Substitutions in a minibinder against an NAD-dependent epimerase/dehydratase family protein

The starting design was a 94-residue minibinder that laid its second helix against an NAD-dependent epimerase/dehydratase family protein from Actinocatenispora rupis. All structures and outcomes described here were computed, not measured.

Target sequence: MPGPLWSEDAPLPIASPGWIPAAKKATEAYAAASGVDAVSVRLAAIWGPLGRPDSPFVALPRLVHGAARGTVPDRPAYAEDGIDLCHVEDCARGIALVQTAERLAHRTYNVGGGRVVRDAEVADAIRAARPDAALPLLAGRTPGAPDADAHLDLGRITADTGYRPVHDIRPRIAAYLDWLDGHPR

Starting design: MSKKDRSMSAVMFGNEGLLRAIVDGELVIYAFEVDDDGKVTMDEPVAKIPKEEVLEALDEAEEAVEEEVEDPDEAMALLLYYKVARYLAKKYLS

Computed backbone of the complex, before any changes:
């Protein structure tokens, strides 16, 4: 069953760094000064090769980097924990589609992965690429965790641009591990 | 076919940043600053860059992010900014 849905009107549940609100302010200010029609995006948790290896909020980088190093991450991951993950290539494509759409009914759009990805799924993807990886997951969910089950509602962006996420976690994790082989971290 | 003026995005480094827009088929980059009250000031465009130069510059920019940007959160923000620009260039060049 999919988790709860976050509309563009909901408070920001963003795992991303705080610079996104500042970039939004700059875009809005430029639009006001220049007369250019501006639009804002809200992003789910972005992931990909240059992401933070030791993220306190997202288990995926810790598990991937640990597998690449042959180590076990210090912070445990819980099999049933999850977050809306949006691969950087999907994020970029979604933003570009919004920027170039012939017609937009709105001026704020969610860009996300379209579902909650569980840490068990991340571990399965890593094992498919690296069968020998030590991937210790605790059963259940992190005790007292915030409502990390929510994912962004993509109804607006799909209706107005045709965006849908296309980068499946299994092939993208395999590519991330391959990239780390050439860029140890 | 002419391009729409609303093709733009921004990235920040502290209180300064770059705003990218596509105007008449060319990438235009503006430097901007944000003061303590949240007011944005912008200068004349830093550059108008032909498409071919954009692709070359983006290759160099992504390499620089990988090599020079120590903060991973800043690195991801810059990478996203450059990948959006690359997506636009590839989509409208091919």
């Amino acid at each position: 069953m999919p988790g709860p849905l976050w509309s563009e009107d909901a408070p920001l549940p963003i795992a991303s760094p705080g610079w996104i609100p500042a970039a939004k302010k700059a875009t809005e200010a430029y639009a006001a000064a220049s007369g250019v029609d501006a639009v804002s995006v809200r992003l789910a948790a972005i992931w990909g090769p240059l992401g933070r290896p030791d993220s306190p909020f997202v288990a995926l980088p810790r598990l991937v980097h640990g597998a690449a190093r042959g180590t076990v991450p210090d912070r445990p991951a819980y099999a049933e924990d999850g977050i809306d993950l949006c691969h950087v290539e999907d994020c970029a494509r979604g933003i570009a589609l919004v920027q170039t759409a012939e017609r937009l009914a709105h001026r704020t759009y969610n860009v996300g992965g379209g579902r909650v990805v569980r840490d068990a799924e991340v571990a399965d993807a890593i094992r498919a690429a690296r069968p020998d990886a030590a991937l210790p997951l605790l059963a259940g969910r992190t005790p007292g965790a915030p409502d990390a089950d929510a994912h962004l509602d993509l109804g607006r962006i799909t209706a107005d641009t045709g965006y849908r996420p296309v980068h499946d976690i299994r092939p993208r994790i395999a590519a991330y591990l391959d990239w780390l082989d050439g860029h140890p971290r | 076919m002419s391009k729409k003026d609303r093709s733009m995005s921004a990235v920040m480094f502290g209180n300064e940043g770059l705003l990218r827009a596509i105007v008449d088929g060319e990438l235009v980059i503006y430097a901007f600053e944000v003061d303590d009250d949240g007011k944005v000031t912008m200068d004349e465009p830093v550059a108008k860059i032909p498409k071919e130069e954009v692709l070359e510059a983006l290759d160099e920019a992504e390499e620089a992010v990988e090599e020079e940007v120590e903060d991973p959160d800043e690195a991801m923000a810059l990478l996203l900014y450059y990948k959006v620009a690359r997506y636009l260039a590839k989509k409208y060049l091919s």

Along binder helix 2, Met76, Leu80 and Val84 covered a nonpolar target surface including Ile46, Val88, Ala92 and Ile95. Salt bridges flanked this patch, joining binder Asp71 and Asp73 to target Arg52, and binder Lys83 to target Glu89. Each step began from the current lead, the best design up to that point.

Step 1 introduced L88H in helix 2, and predicted affinity rose sharply. The leucine had rested on target Ala96, whereas the histidine only grazed target Thr100. The binder shifted, and its Lys91 gained packing and a hydrogen bond to the backbone of Thr100. A more polar residue may suit this edge of the nonpolar patch, although the benefit could lie mainly in the repositioning. This variant became the current lead.

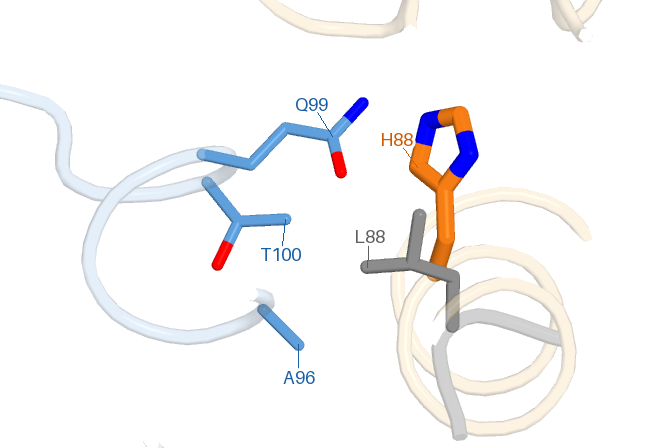
L88H beside target Ala96, Gln99 and Thr100, with the old side chain in gray, the new one in orange and target residues in blue. Here and below, any dashes link polar atoms that lie close in one sampled model; a bond that most other predictions lack is treated as absent in the text.

Step 2, R6E/M76E/Y92N, scored far below the current lead. Binder Arg6, in a loop, had hydrogen-bonded to the target backbone at Val98 and Ala101. In helix 2, Met76 had covered target Ile46, Gly48 and Val88, and Tyr92 had leaned on target Thr100. The variant could not be placed reliably. Burying a carboxylate at position 76 is a plausible cause, but the substitutions were not separated.

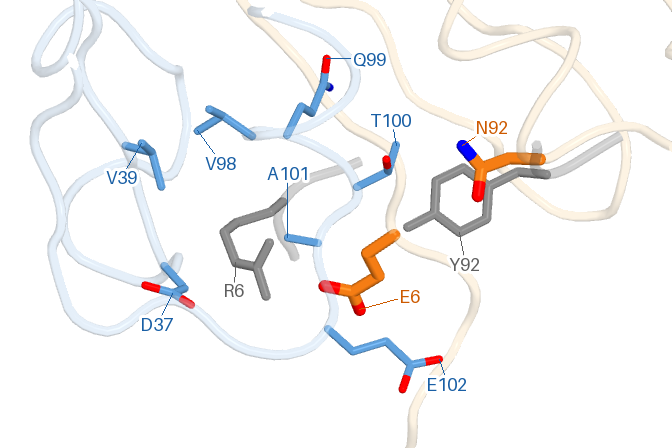
R6E/Y92N, laid onto the earlier design's pose, near target Val98, Thr100 and Ala101.

With L80N in step 3, computed binding went down steeply. Binder Leu80 had sat midway along helix 2 among target Val88, Cys91, Ala92 and Ile95, and no dependable complex emerged without it. The asparagine amide would probably give up water there without finding hydrogen-bond partners.

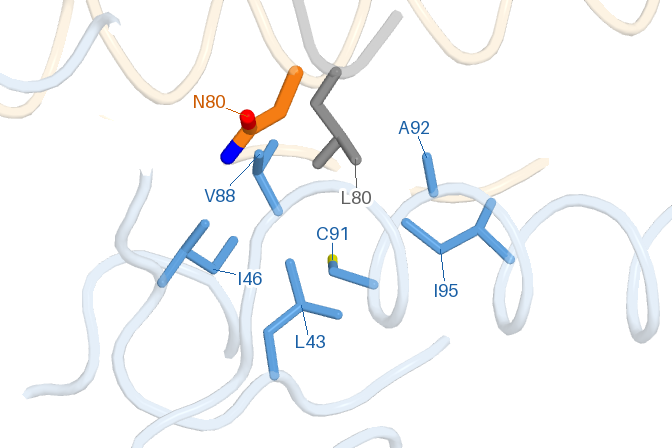
L80N among target Ile46, Val88, Cys91, Ala92 and Ile95.

Step 4 made D73Y, which was expected to give a weaker binder. Near the start of helix 2, the aspartate had formed a salt bridge with target Arg52. Tyrosine lay against that arginine and hydrogen-bonded to it, but the salt bridge from binder Asp71 also disappeared. Neutral contacts apparently did not make up for the charge pairing.

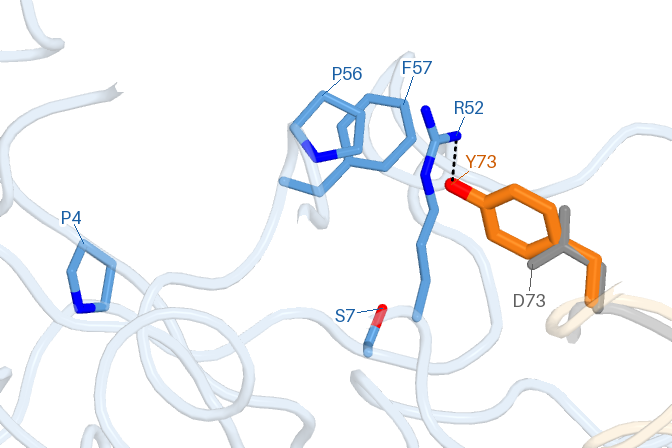
D73Y with target Arg52, Pro56 and Phe57.

In step 5, E66F/E74A/Y87N lowered predicted affinity. In binder helix 1, Phe66 kept the glutamate's contacts with target Leu50 and Trp179 and added His183, but lost a backbone hydrogen bond with Arg185. In helix 2, Tyr87 had spanned target Ala92, Arg93 and Ala96, while the smaller asparagine reached only Arg93. Position 74 made no lasting contact in either form. The binder's Asp71 salt bridge was also lost, so several changes may have contributed.

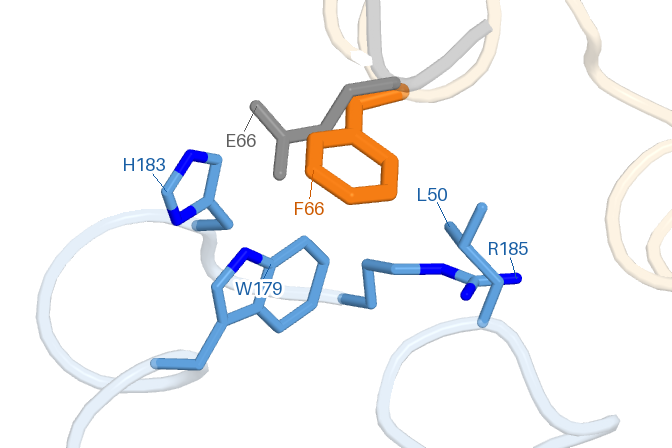
E66F with target Leu50, Trp179, His183 and Arg185.

Step 6 combined S9A/P72A/D73G, and predicted affinity fell greatly. Ala9 in binder strand 1 settled more closely on target Gln99. At the start of helix 2, Ala72 kept the proline's contact with target Arg52 but not Pro53, and Gly73 gave up the salt bridge. The missing charge and a more flexible helix start are both possible explanations.

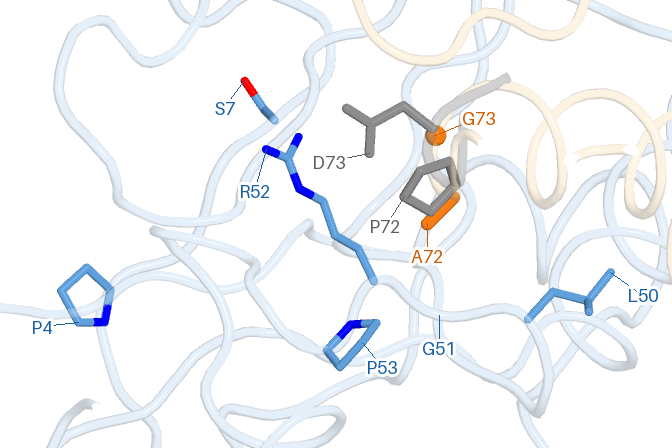
P72A/D73G near target Leu50, Gly51, Arg52 and Pro53.

V11R, in step 7, scored below the current lead. The valine in strand 1 had no persistent target contact, whereas arginine reached target Trp19 and the binder moved. Hydrogen bonds formed at target Thr100, but binder Met8 left target Val36 and binder Arg20 lost its hydrogen bond to target Gln99. Accommodating the longer side chain may have cost more than it returned.

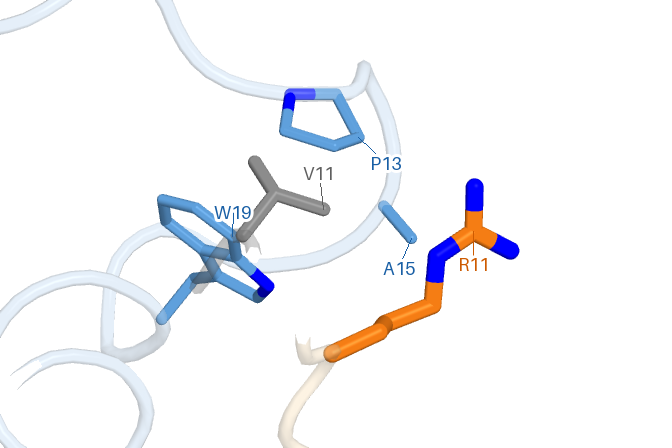
V11R near target Pro13, Ala15 and Trp19, with the old binder laid onto the new pose.

Step 8 tested E66S/P72I/K83H, giving what was expected to be a much weaker binder. No trustworthy placement was found. In the current lead, binder Glu66 had lain against target Leu50 and Trp179, binder Pro72 against target Arg52 and Pro53, and binder Lys83 against target Val88 while pairing with Glu89. A shorter, mostly neutral histidine is unlikely to maintain that salt bridge, though its share of the effect is unknown.

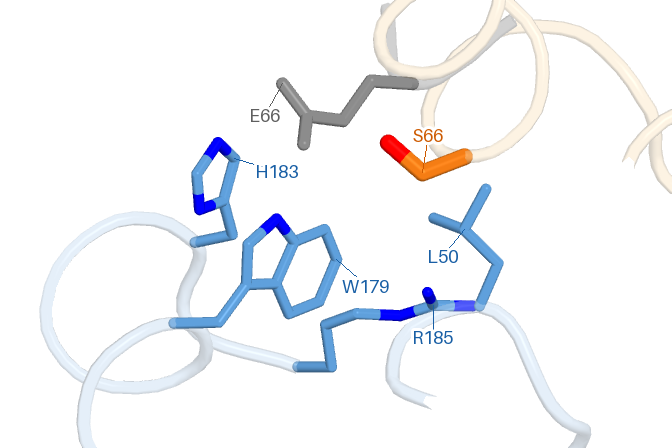
E66S beside target Leu50, Trp179 and Arg185.

For M1I/V40L/Y87E in step 9, computed binding went down. The binder's N-terminal Ile1 brushed target Val36, and Leu40 in strand 4 made fuller contact with target Tyr30. Binder Glu87 retained target Arg93 and Ala96 but lost Ala92, and formed no salt bridge with the arginine. An aromatic ring may suit this site better, but with contacts also gained elsewhere, the result has no clear explanation.

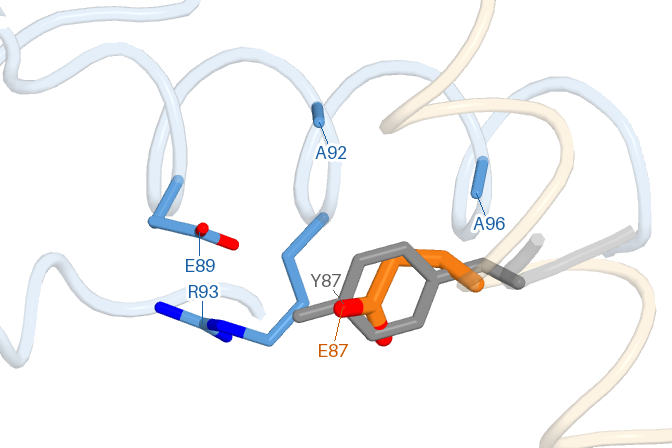
Y87E with target Glu89, Ala92, Arg93 and Ala96.

Step 10 placed F32W in strand 3, and predicted affinity fell. Unlike phenylalanine, the larger tryptophan reached target Ala26, but binder Met12 lost its contact with that same residue. The extra bulk seems to have traded one contact for another, which only partly accounts for the decline.

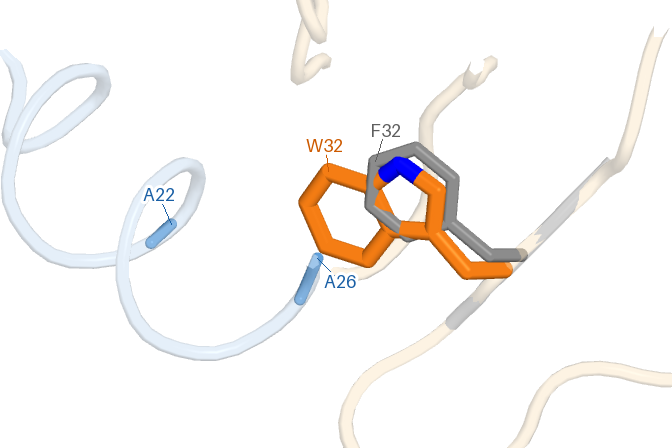
F32W near target Ala22 and Ala26, with the old binder laid onto the new pose.

The V84K variant of step 11 scored far below the current lead. The valine in helix 2 had fitted against target Ala92, Ile95 and Ala96, and with lysine the binding arrangement became uncertain. This nonpolar site probably offers neither room for a long side chain nor a partner for its charge.

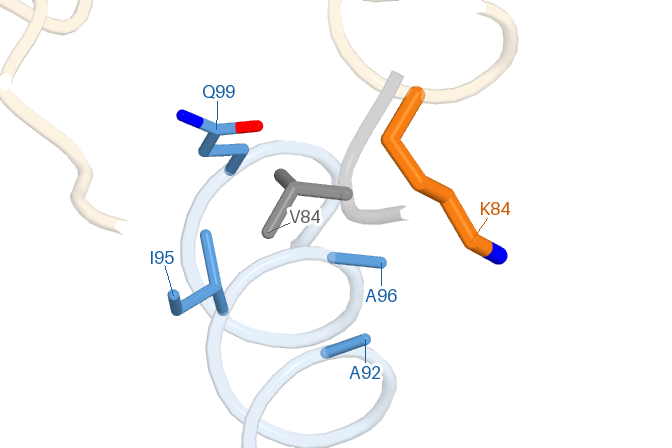
V84K among target Ala92, Ile95, Ala96 and Gln99.

Step 12 introduced L19A/D73G/K83A, and computed binding dropped a long way. Ala19 in binder strand 2 no longer lay on target Tyr30, while Gly73 and Ala83 removed salt bridges to target Arg52 and Glu89. The binder shifted and lost its Asp71 salt bridge as well. New backbone hydrogen bonds to Arg52 apparently could not offset these combined losses.

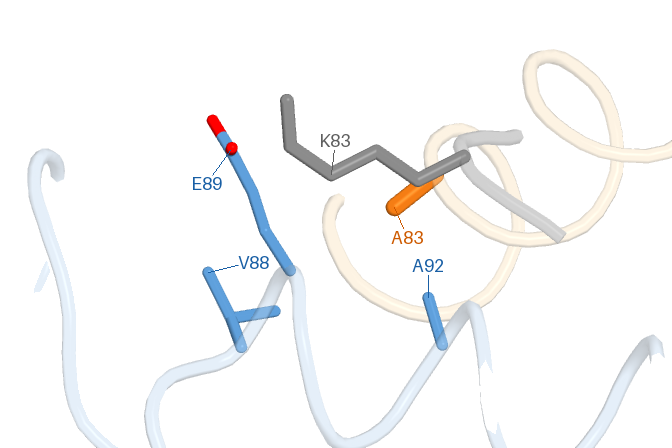
K83A beside target Val88, Glu89 and Ala92.

With R20Y in step 13, predicted affinity rose. Both arginine and tyrosine at this strand 2 position hydrogen-bonded to target Gln99, so that bond alone does not explain the gain. Elsewhere, binder Lys3 acquired a salt bridge with target Glu102 and binder Val65 a backbone hydrogen bond with target Arg185, while binder Tyr87 left target Ala96. The stiffer, neutral side chain may have helped indirectly. R20Y joined L88H in the current lead.

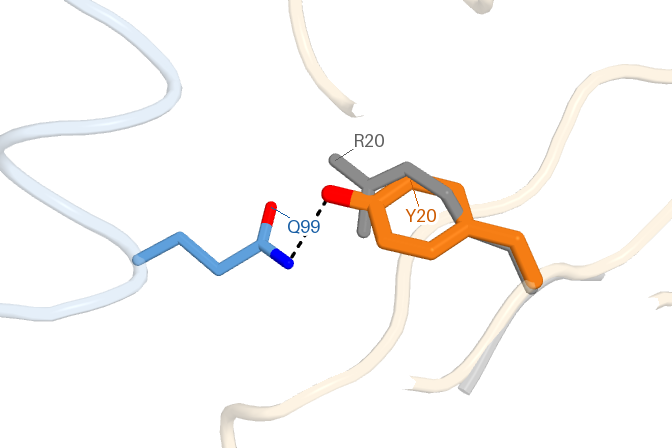
R20Y beside target Gln99.

Step 14, V65A/E66F/A75F, was expected to yield a weaker binder. Helix 1 positions 65 and 66 both lost backbone hydrogen bonds with target Arg185. In helix 2, Phe75 touched target Leu50 as alanine had, but binder residues 66 and 79 no longer did. The ring at 75 may have crowded its neighbors, although it was not tested alone.

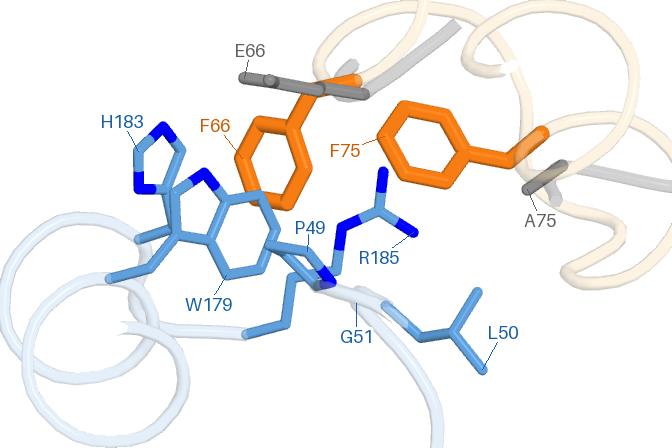
E66F/A75F near target Leu50, Trp179, His183 and Arg185.

In step 15, M12L/K83G/Y92R sent predicted affinity far down. Met12 in binder strand 1 had contacted target Ala22, and binder Lys83 and Tyr92 had engaged target Glu89 and Thr100, respectively. The variant had no reliable bound position. Glycine would remove the salt bridge and could loosen helix 2, but the other substitutions may also have mattered.

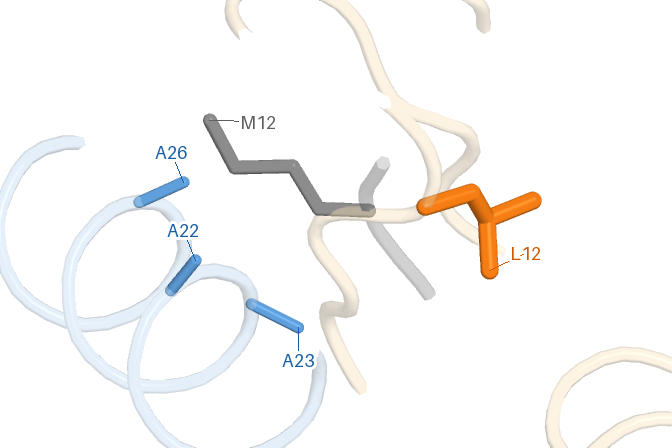
M12L, laid onto the earlier design's pose, near target Ala22, Ala23 and Ala26.

Step 16 made K39N in strand 4, and computed binding was essentially unchanged. Neither side chain had sustained contact with the target, consistent with a position outside the interface. Some contacts of the binder's N-terminal loop rearranged, and the substitution was not carried forward.

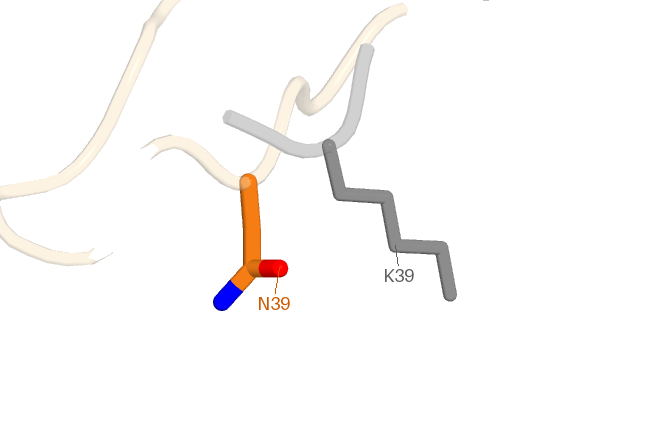
K39N, with no target residue close enough to be drawn.

M42I/E68N/K91L, in step 17, scored above the current lead. Ile42 in binder strand 4 gave up the methionine's contact with target Tyr30, and position 68 in helix 1 stayed out of contact. In helix 2, Leu91 remained against target Thr100 without the lysine's hydrogen bonds. The binder shifted, bringing its Lys3 onto target Thr100 and Ala101 and exchanging that lysine's salt bridge with Glu102 for a backbone hydrogen bond. Closer seating of this loop may have helped, but no single substitution can be credited. All three were kept.

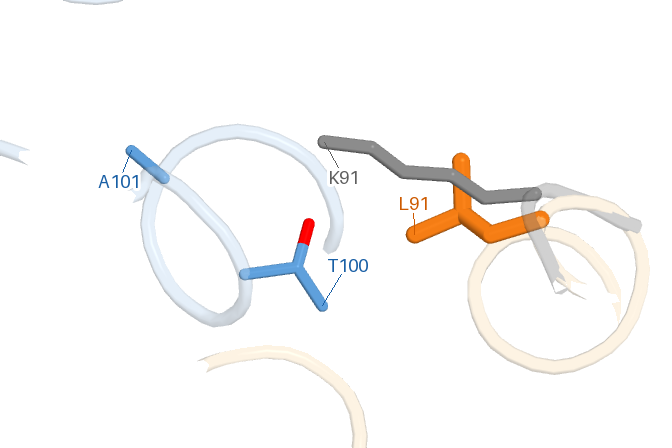
K91L beside target Thr100 and Ala101.

The best design overall carried R20Y/M42I/E68N/L88H/K91L. Its interface was modelled with confidence, and it was expected to be a much stronger binder than the starting design.

Final design: MSKKDRSMSAVMFGNEGLLYAIVDGELVIYAFEVDDDGKVTIDEPVAKIPKEEVLEALDEAEEAVEENVEDPDEAMALLLYYKVARYHAKLYLS

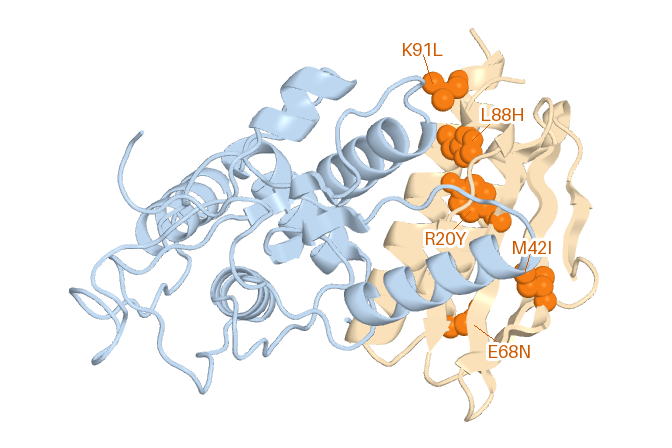
The final complex, with the target in pale blue, the binder in pale orange and side chains that differ from the start as orange spheres.

Against this target, the predictions favor a helix with a nonpolar center. Binder Met76, Leu79, Leu80 and Val84 covered the target surface around Ile46, Leu50, Val88, Ala92 and Ile95, and the evidence was most direct at positions 80 and 84, where a single polar or charged replacement was very costly. Around that center they favor complementary charges, with binder Asp71 and Asp73 facing target Arg52 and binder Lys83 facing target Glu89. Keeping the binder's Glu66, Pro72, small Ala75 and aromatic Tyr87 also appears favorable, although these, like Lys83, were changed only in combination.

The edge near target Gln99 and Thr100 offered the most room for predicted gains. There the predictions favor binder Tyr20 and His88, rings that both hydrogen-bonded to Gln99 in the final model, and they accept leucine at 91. They argue against polar groups in the nonpolar center, loss of the flanking salt bridges, and bulkier residues at binder strand positions 11 and 32, where new contacts came at the expense of existing ones.